# A nanobody against a helical face of corrinoid adenosyltransferase

A phenylalanine lies on a helix of the corrinoid adenosyltransferase from Phycisphaerae, one turn from a tryptophan, offering a nanobody an aromatic surface to cover. All structures and outcomes described here are computed predictions, not measurements.

Target sequence: MPLYTRTGDDGTTGTYGGGRTEKNSARMHAVGDVDELNASIGLLQNKKFQPLQSLLFDVGADLATPLASTQVRRIDANDILFLENWIDTTDEQNEQLKVFVLPGGSLQSAQLHFSRTVCRRAERSIITLLQNGECSSELVIFVNRLSDLLFALARFANKQDGVDDIPWTPRRTEQQ

Starting nanobody: EVQLVESGGGLVQAGGSLRLSCVASGITIGISINAWYRQPPGNERDWVATIYGSYLLYADSVKGRFTVSRDNAKNTLYLQMNSLEPEDTATYYCWDLLSEIWGQGTLVTVSS

Structure prediction before any mutation:
């Protein structure tokens, strides 16, 4: 079997007339961005995040499956509440912030901030899919909360490693 | 003091069932996220199941066979394990997100 088939050379995946969609479809973008996000969390090599990775497989399956289908579990309000509780519990351990923070600190914290930025890109892709009527609003809410969770976890990782968050102060907060 | 104490492990034949318990003291089960993990002999600790309120999440390897639950009056987390397989042999640990405390574990051995 050849390593390539040439079926995507015109900007599509698969064969014409075979039911494949455009290579640049909003659905394929959103699924790919969530897959990347899940991989970035896997780089942490931290078993604490295995439930989150399982949920991200569910997100991917939901995104990949047309809304009329009942073949997959759909992300719902309870999944969102799970993330919100995780945020709240984690933030109980964090200091109250009054300023923006720079991404960084310990290795775990830096990677969590990276995953947060990947999550925000995935959110934009999912919003595009939602605007086309191709996914639920719960998926957008879920990934929005996930970026907040990753932020809280990145702060907590610095606290656990004894490293302060790196504050960012806008230059015009000084007397002018 | 804060403690999580697992019990209910033992030797069981494949196809059998066990119910694990995790009794908490010094913390309240059910106001935070709780989970079961397991460590097979010679391997790392792996996630099994998570509970928050009525929200339940399971690893693929145990879906349909294991059920996590809690009894708030007894401050106890449970893991009901059915249709046990030799691959389920491990030390089972409970975990609490708020306190970040682990229990000492209870050994489950599934023989064929």
């Amino acid at each position: 079997m050849p390593l390539y088939t040439r079926t995507g050379d015109d900007g599509t995946t698969g064969t014409y007339g075979g039911g494949r969609t455009e290579k640049n479809s909003a659905r394929m973008h959103a699924v790919g961005d969530v897959d990347e996000l899940n991989a970035s969390i896997g780089l942490l090599q931290n078993k604490k995040f295995q439930p989150l990775q399982s949920l991200l497989f569910d997100v991917g399956a939901d995104l990949a499956t047309p809304l009329a289908s009942t073949q997959v579990r759909r992300i719902d309000a309870n999944d969102i509440l799970f993330l919100e509780n995780w945020i709240d519990t984690t933030d109980e351990q964090n200091e109250q912030l009054k300023v923006f923070v720079l991404p960084g600190g310990s290795l775990q914290s830096a990677q969590l901030h990276f995953s947060r930025t990947v999550c925000r890109r995935a959110e934009r892709s999912i919003i595009t899919l939602l605007q086309n009527g191709e996914c639920s609003s719960e998926l957008v809410i879920f990934v929005n909360r996930l970026s907040d969770l990753l932020f809280a976890l990145a702060r907590f990782a610095n606290k656990q490693d004894g490293v302060d968050d790196i504050p960012w102060t806008p230059r015009r907060t000084e007397q002018q | 003091e804060v403690q999580l104490v697992e019990s209910g492990g033992g030797l069981v034949q494949a196809g059998g069932s066990l119910r694990l318990s995790c009794v908490a003291s010094g913390i309240t089960i059910g106001i935070s996220i709780n989970a079961w993990y397991r460590q097979p002999p010679g391997n790392e600790r792996d996630w099994v199941a998570t509970i928050y309120g009525s929200y339940l999440l399971y690893a693929d390897s145990v879906k349909g066979r294991f059920t996590v639950s809690r009894d708030n009056a007894k401050n106890t987390l449970y893991l009901q394990m059915n249709s046990l397989e030799p691959e389920d042999t491990a030390t089972y640990y409970c975990w609490d997100l708020l306190s970040e405390i682990w229990g000492q574990g209870t050994l489950v051995t599934v023989s064929s």

Numbering is sequential along each chain and follows no antibody scheme. The phenylalanine is the target's Phe82, initially met by the binder's CDR1 and CDR2 loops. CDR3 reaches target Trp86, Thr89 and Phe156, while acidic framework residues pair with target Lys47.

## CDR2 and the CDR3 rim

What happens with Leu57→Phe, a CDR2 swap of a leucine resting against the target's Pro51 and Leu55? The modelled interaction gets far weaker, and the starting design stays. No reliable pose emerges, so we can only infer that a rigid ring fits poorly here.

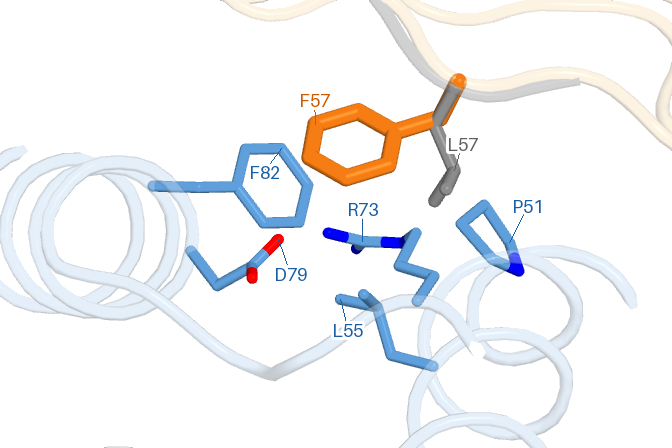
Leu57→Phe is overlaid on the earlier pose near target Pro51 and Leu55, with the old side chain gray, the new one orange and target residues blue. These views use one predicted model apiece and draw its polar contacts as dashes; the description keeps to bonds found in a majority of the models.

And Tyr55→Trp, where the CDR2 tyrosine lies against target Asn78, Asp79 and Phe82 and hydrogen-bonds to Asp79? This candidate underperforms badly in silico and cannot be placed with confidence. Tryptophan is bulkier and lacks the hydroxyl, and either difference could matter.

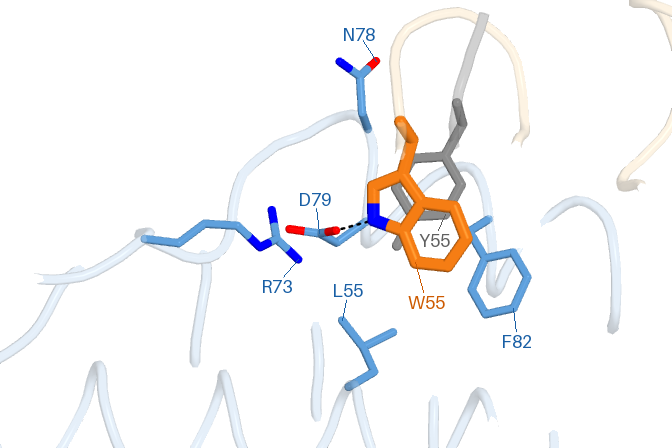
Tyr55→Trp is shown with target Asn78, Asp79 and Phe82.

What of Gly53→Lys in CDR2 together with Leu98→Asn in CDR3? The glycine has no lasting target contact, and the leucine touches target Thr89. The pair is computed to be favorable and becomes the best design so far. Lys53 finds no steady partner and Asn98 still touches Thr89, so the contacts do not explain the gain.

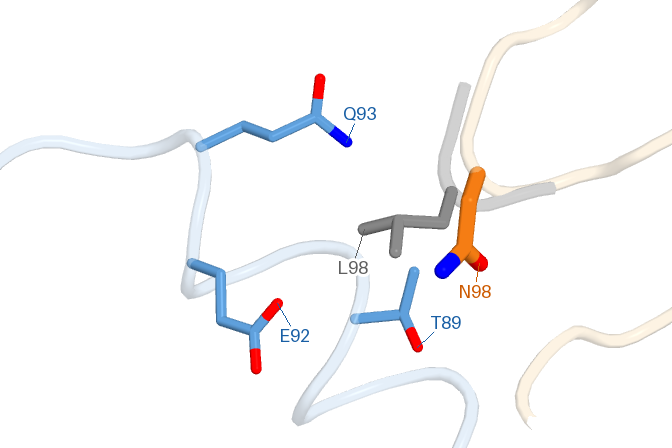
Leu98→Asn appears beside target Thr89, Glu92 and Gln93.

From there, how does the binder take Tyr55→Val with Asn98→Thr? The tyrosine supplies the hydrogen bond to target Asp79, and the asparagine meets target Thr89. The candidate is inferior by the score and is dropped. Val55 keeps target Asn78 and Phe82 but loses Asp79, while Thr98 keeps Thr89 and binder Leu97 loses it. New contacts, from binder Tyr52 to target Leu81 and binder Ser54 to target Asn78, apparently do not compensate. The lost hydrogen bond is a plausible cause, though neither swap is isolated.

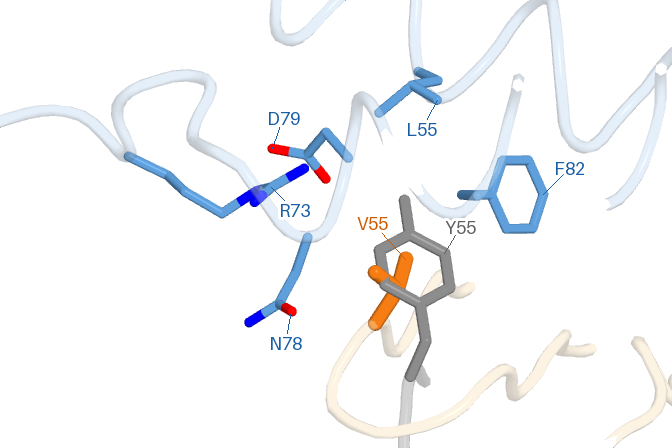
Tyr55→Val is drawn among target Asn78, Asp79 and Phe82.

## CDR2 over Pro51 and Phe82

What if CDR2 receives both Tyr52→Arg and Leu57→Ser? Tyr52 covers target Phe82 and Asn85, hydrogen-bonding to the latter, and Leu57 sits on target Pro51 and Leu55. The combination is predicted to be severely damaging, with no dependable pose. Putting polar groups against these largely nonpolar surfaces may be the cost.

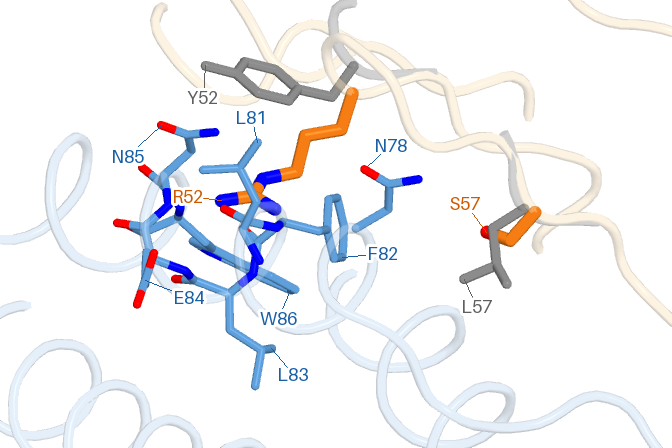
The Tyr52→Arg, Leu57→Ser candidate is overlaid on the earlier pose near target Phe82, Asn85 and Trp86.

How about Leu57→Tyr with Asn98→Asp, changing the binder's partner for target Pro51 and Leu55 and its partner for target Thr89? The modelled interaction again gets much weaker. The placement is uncertain, and this candidate alone cannot separate the new ring from the new charge.

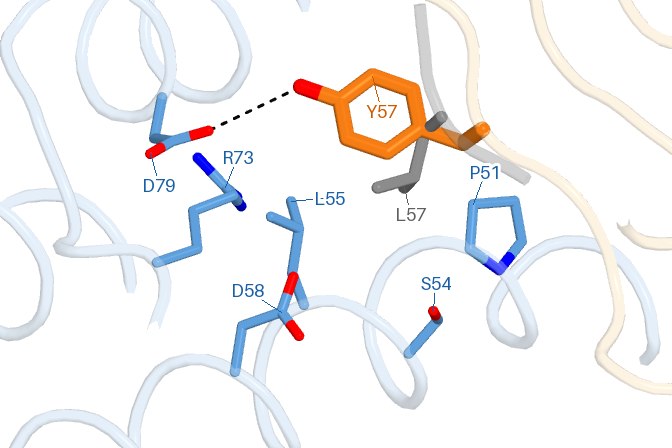
Leu57→Tyr is shown near target Pro51, Ser54, Leu55 and Asp58.

What, then, does Leu57→Tyr do by itself, at that same contact with target Pro51 and Leu55? It is computed to be highly unfavorable, again without a trustworthy pose. The tyrosine is therefore enough to cause a large loss. Taken with the phenylalanine result, this suggests too little room for an aromatic ring.

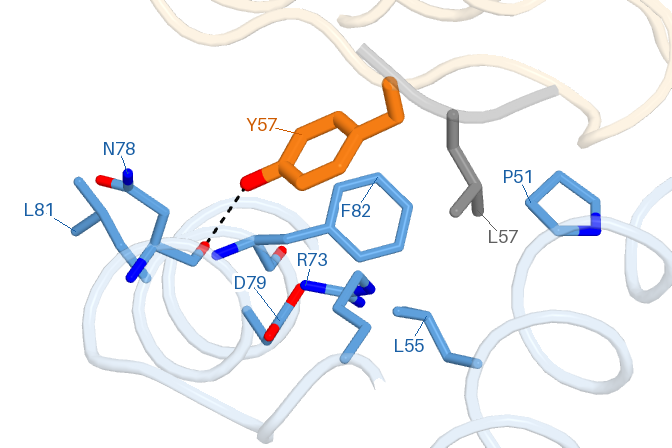
Leu57→Tyr appears with target Pro51, Leu55, Asp79 and Phe82.

What follows from Thr50→Trp, which enlarges a small CDR2 residue touching target Phe82? The candidate is far inferior by the score. The tryptophan reaches target Pro51, Phe82 and Trp86, while binder Glu100 comes away from target Phe156. Its bulk may shift how the nanobody sits, a reminder that touching more residues need not mean fitting better.

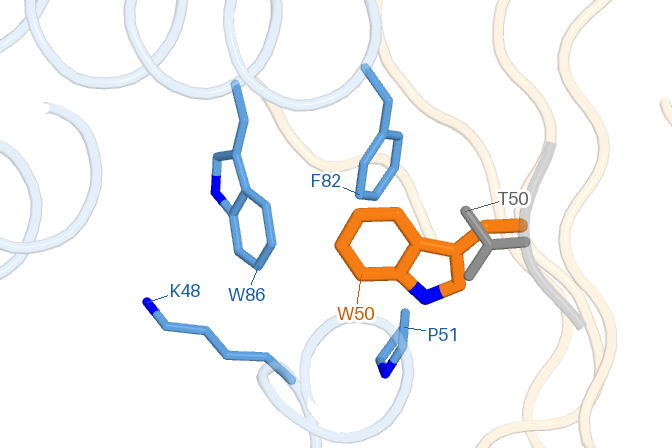
Thr50→Trp is drawn with target Pro51, Phe82 and Trp86.

## The loops around Trp86 and Lys48

In CDR3, what comes of Leu97→Ile with Glu100→Gly? Leu97 lies on target Trp86 and Thr89. Glu100 forms a salt bridge with target Lys48, touches Phe156 and hydrogen-bonds to Gln160. The pair underperforms in silico and is set aside. Ile97 retains only Trp86, and Gly100 has no stable contact. Losing the charge pair could explain this, as could reduced packing or a floppier loop.

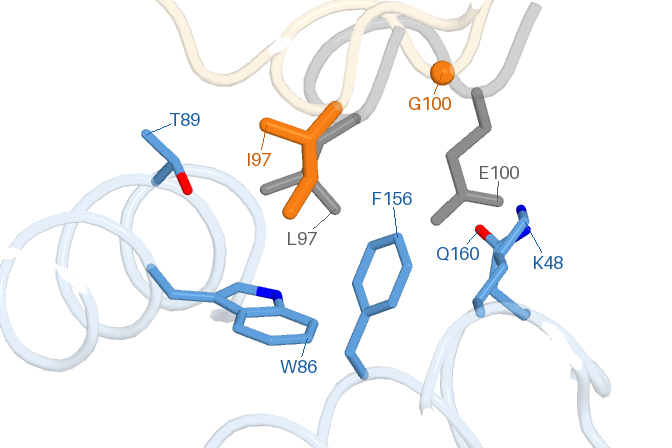
Leu97→Ile and Glu100→Gly are shown with target Lys48, Trp86, Thr89, Phe156 and Gln160.

Back in CDR2, how does Tyr52→Leu fare, given that the tyrosine touches target Phe82 and hydrogen-bonds to target Asn85? The modelled interaction gets stronger, making this the best design so far. Leu52 touches both residues without that hydrogen bond, and binder Glu100 also loses its bond to target Gln160. Nonpolar fit seems to matter more at position 52 than the hydroxyl does.

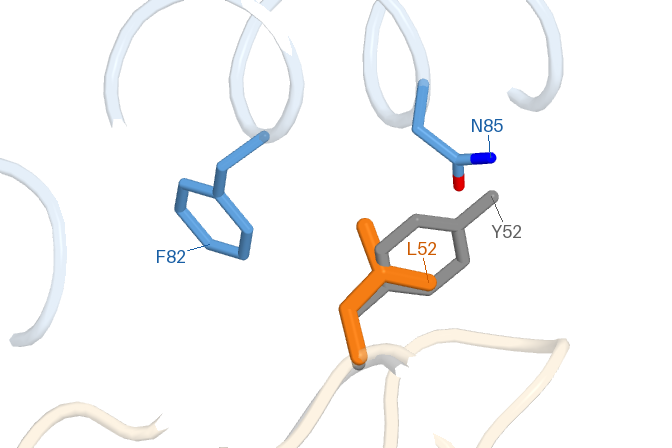
Tyr52→Leu is seen beside target Phe82 and Asn85.

And Leu97→Phe, where the CDR3 leucine now lies against target Lys48 and Trp86? The swap is predicted to be damaging, so leucine stays. The ring keeps both partners and adds target Leu153 and Phe156, while binder Lys53 reaches target Asn85. These contacts offer no clear reason for the loss.

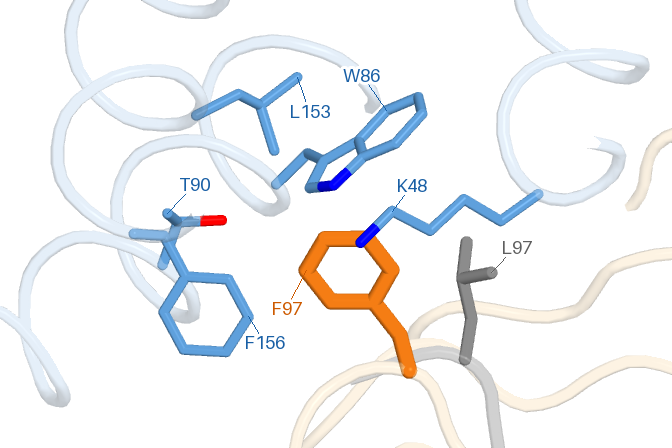
Leu97→Phe appears among target Lys48, Trp86, Leu153 and Phe156.

What do Ile31→Thr in CDR1 and Glu100→Asp in CDR3 do together? The isoleucine only grazes target Asn85, and the glutamate pairs with target Lys48. This candidate is superior by the score, and both swaps carry forward. Thr31 makes no persistent contact, while Asp100 keeps the salt bridge and restores the hydrogen bond to target Gln160. Binder Ile33 also gains target Asn85, and binder Trp102 gains target Lys48. The shorter acid may sit better, but the credit cannot be divided.

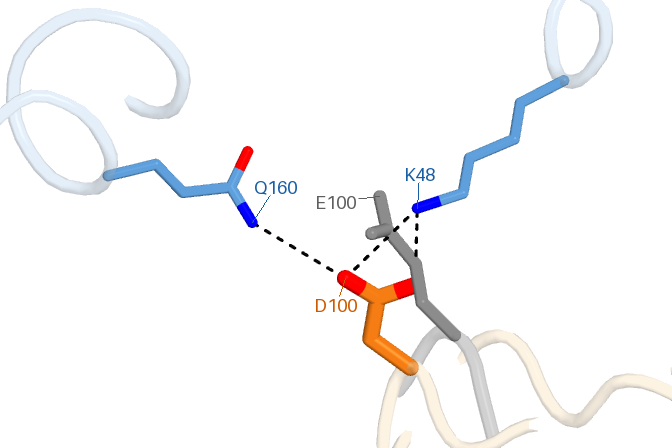
Glu100→Asp is drawn with target Lys48 and Gln160.

Now what of Ile33→Leu in CDR1 combined with Leu97→Phe? Ile33 touches target Phe82, Asn85 and Trp86, and Leu97 currently touches target Trp86 and Thr89. The pair is predicted to be advantageous and becomes the best design so far. Leu33 keeps Phe82 and Trp86, and Phe97 spreads across target Trp86, Thr89, Thr90, Leu153 and Phe156.

Nearby, the backbone of binder Thr31 hydrogen-bonds to target Thr89, against which binder Asn98 no longer packs. Binder Leu52 and Lys53 gain target Trp86 and Asn85, respectively. Since Phe97 underperforms as a lone swap in the earlier design, its value may depend on its neighbors, or Leu33 may supply the gain.

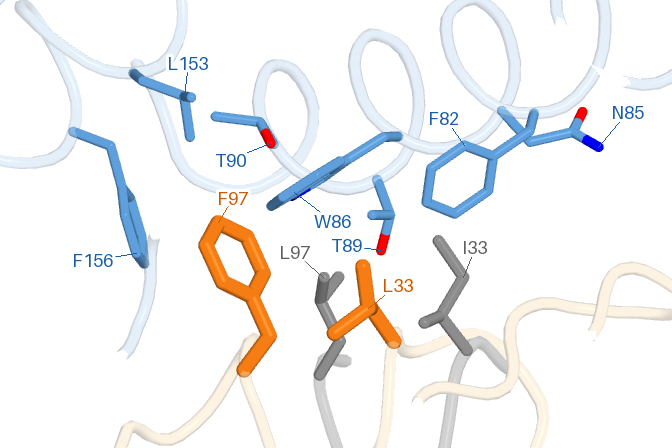
Leu97→Phe and Ile33→Leu are shown with target Phe82, Trp86, Thr89, Leu153 and Phe156.

## The aromatic patch and its flanks

What happens with Leu33→Lys and Leu52→Val, when both binder leucines cover target Phe82 and Trp86, and Leu52 also meets Asn85? The result is computed to be strongly unfavorable, and no convincing pose is found. Burying a charge and shortening a neighbor could each spoil the nonpolar packing.

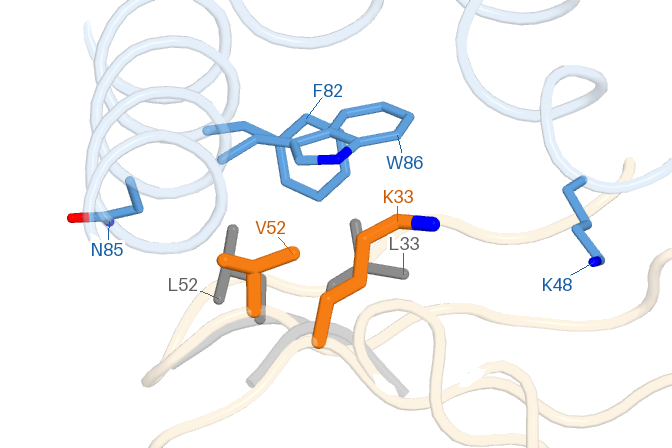
Leu52→Val and Leu33→Lys appear near target Phe82, Asn85 and Trp86.

How about Tyr58→Gln in CDR2 with Trp95→Tyr in CDR3? Tyr58 just brushes target Ser54, and Trp95 leans on target Lys48. The modelled interaction gets weaker, and neither swap is kept. Gln58 has no regular partner, while Tyr95 still meets Lys48. Binder Phe97 trades target Thr89 and Thr90 for Lys48, and binder Thr31 loses its bond to Thr89 as binder Asn98 gains packing and a hydrogen bond there. A less suitable CDR3 arrangement is one possible reading.

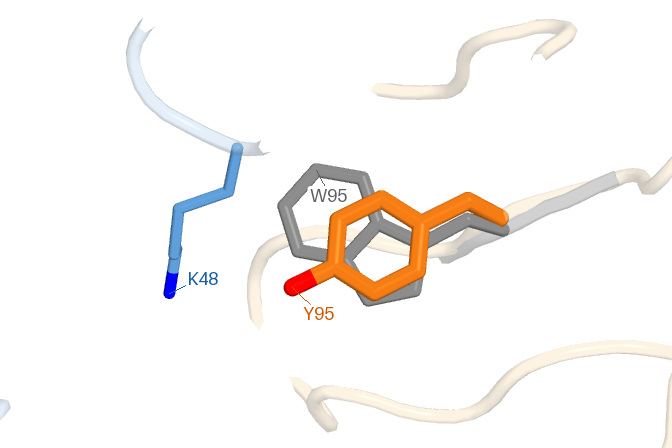
Trp95→Tyr is seen beside target Lys48.

And Thr50→Phe, at the CDR2 threonine that touches target Phe82? It underperforms in silico. The ring meets target Pro51 instead, binder Phe97 loses target Thr89, and binder Asp100 loses its bond to target Gln160. As with tryptophan, whose penalty is larger, bulk here seems to disturb contacts as far away as CDR3.

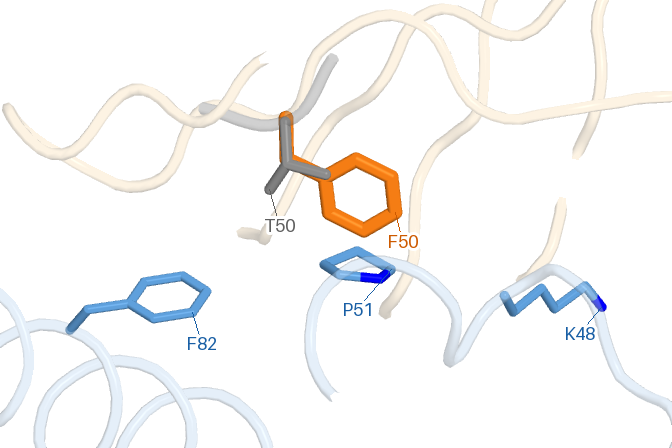
Thr50→Phe is drawn with target Lys48, Pro51 and Phe82.

## The whole interface

The best design overall carries Ile31→Thr, Ile33→Leu, Tyr52→Leu, Gly53→Lys, Leu97→Phe, Leu98→Asn and Glu100→Asp. It far outperforms the start in silico, and its interface is predicted with confidence.

Final nanobody: EVQLVESGGGLVQAGGSLRLSCVASGITIGTSLNAWYRQPPGNERDWVATILKSYLLYADSVKGRFTVSRDNAKNTLYLQMNSLEPEDTATYYCWDFNSDIWGQGTLVTVSS

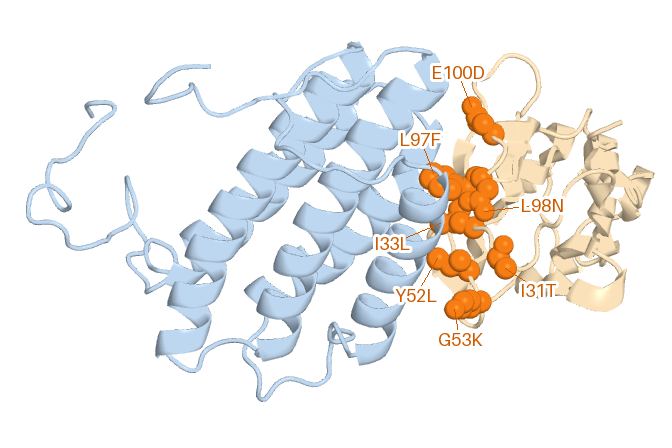
The final complex shows the target in pale blue and the binder in pale orange, with side chains that differ from the start as orange spheres.

So what does this target want? The predictions favor nonpolar cover for its Phe82 and Trp86, here from leucines at binder positions 33 and 52. In that company, Phe97 extends the cover toward target Leu153 and Phe156. They also favor keeping the binder's small Thr50, its Leu57 against target Pro51 and Leu55, and its Tyr55 hydrogen-bonded to target Asp79.

At the edges, the favored design pairs binder Asp100 with target Lys48 and Gln160, rests Trp95 on that lysine, and offers target Thr89 hydrogen bonds from Asn98 and the Thr31 backbone. Framework Tyr37, Glu44 and Asp46 hold target Lys47, and framework Trp47 lies along target Gln50, Pro51 and Ser54, though no swap tests these.

The predictions argue against aromatic rings at binder positions 50 and 57 and tryptophan at 55. Less certainly, because the evidence comes from paired swaps, they discourage positive charges at 33 or 52 and removing the acid at 100.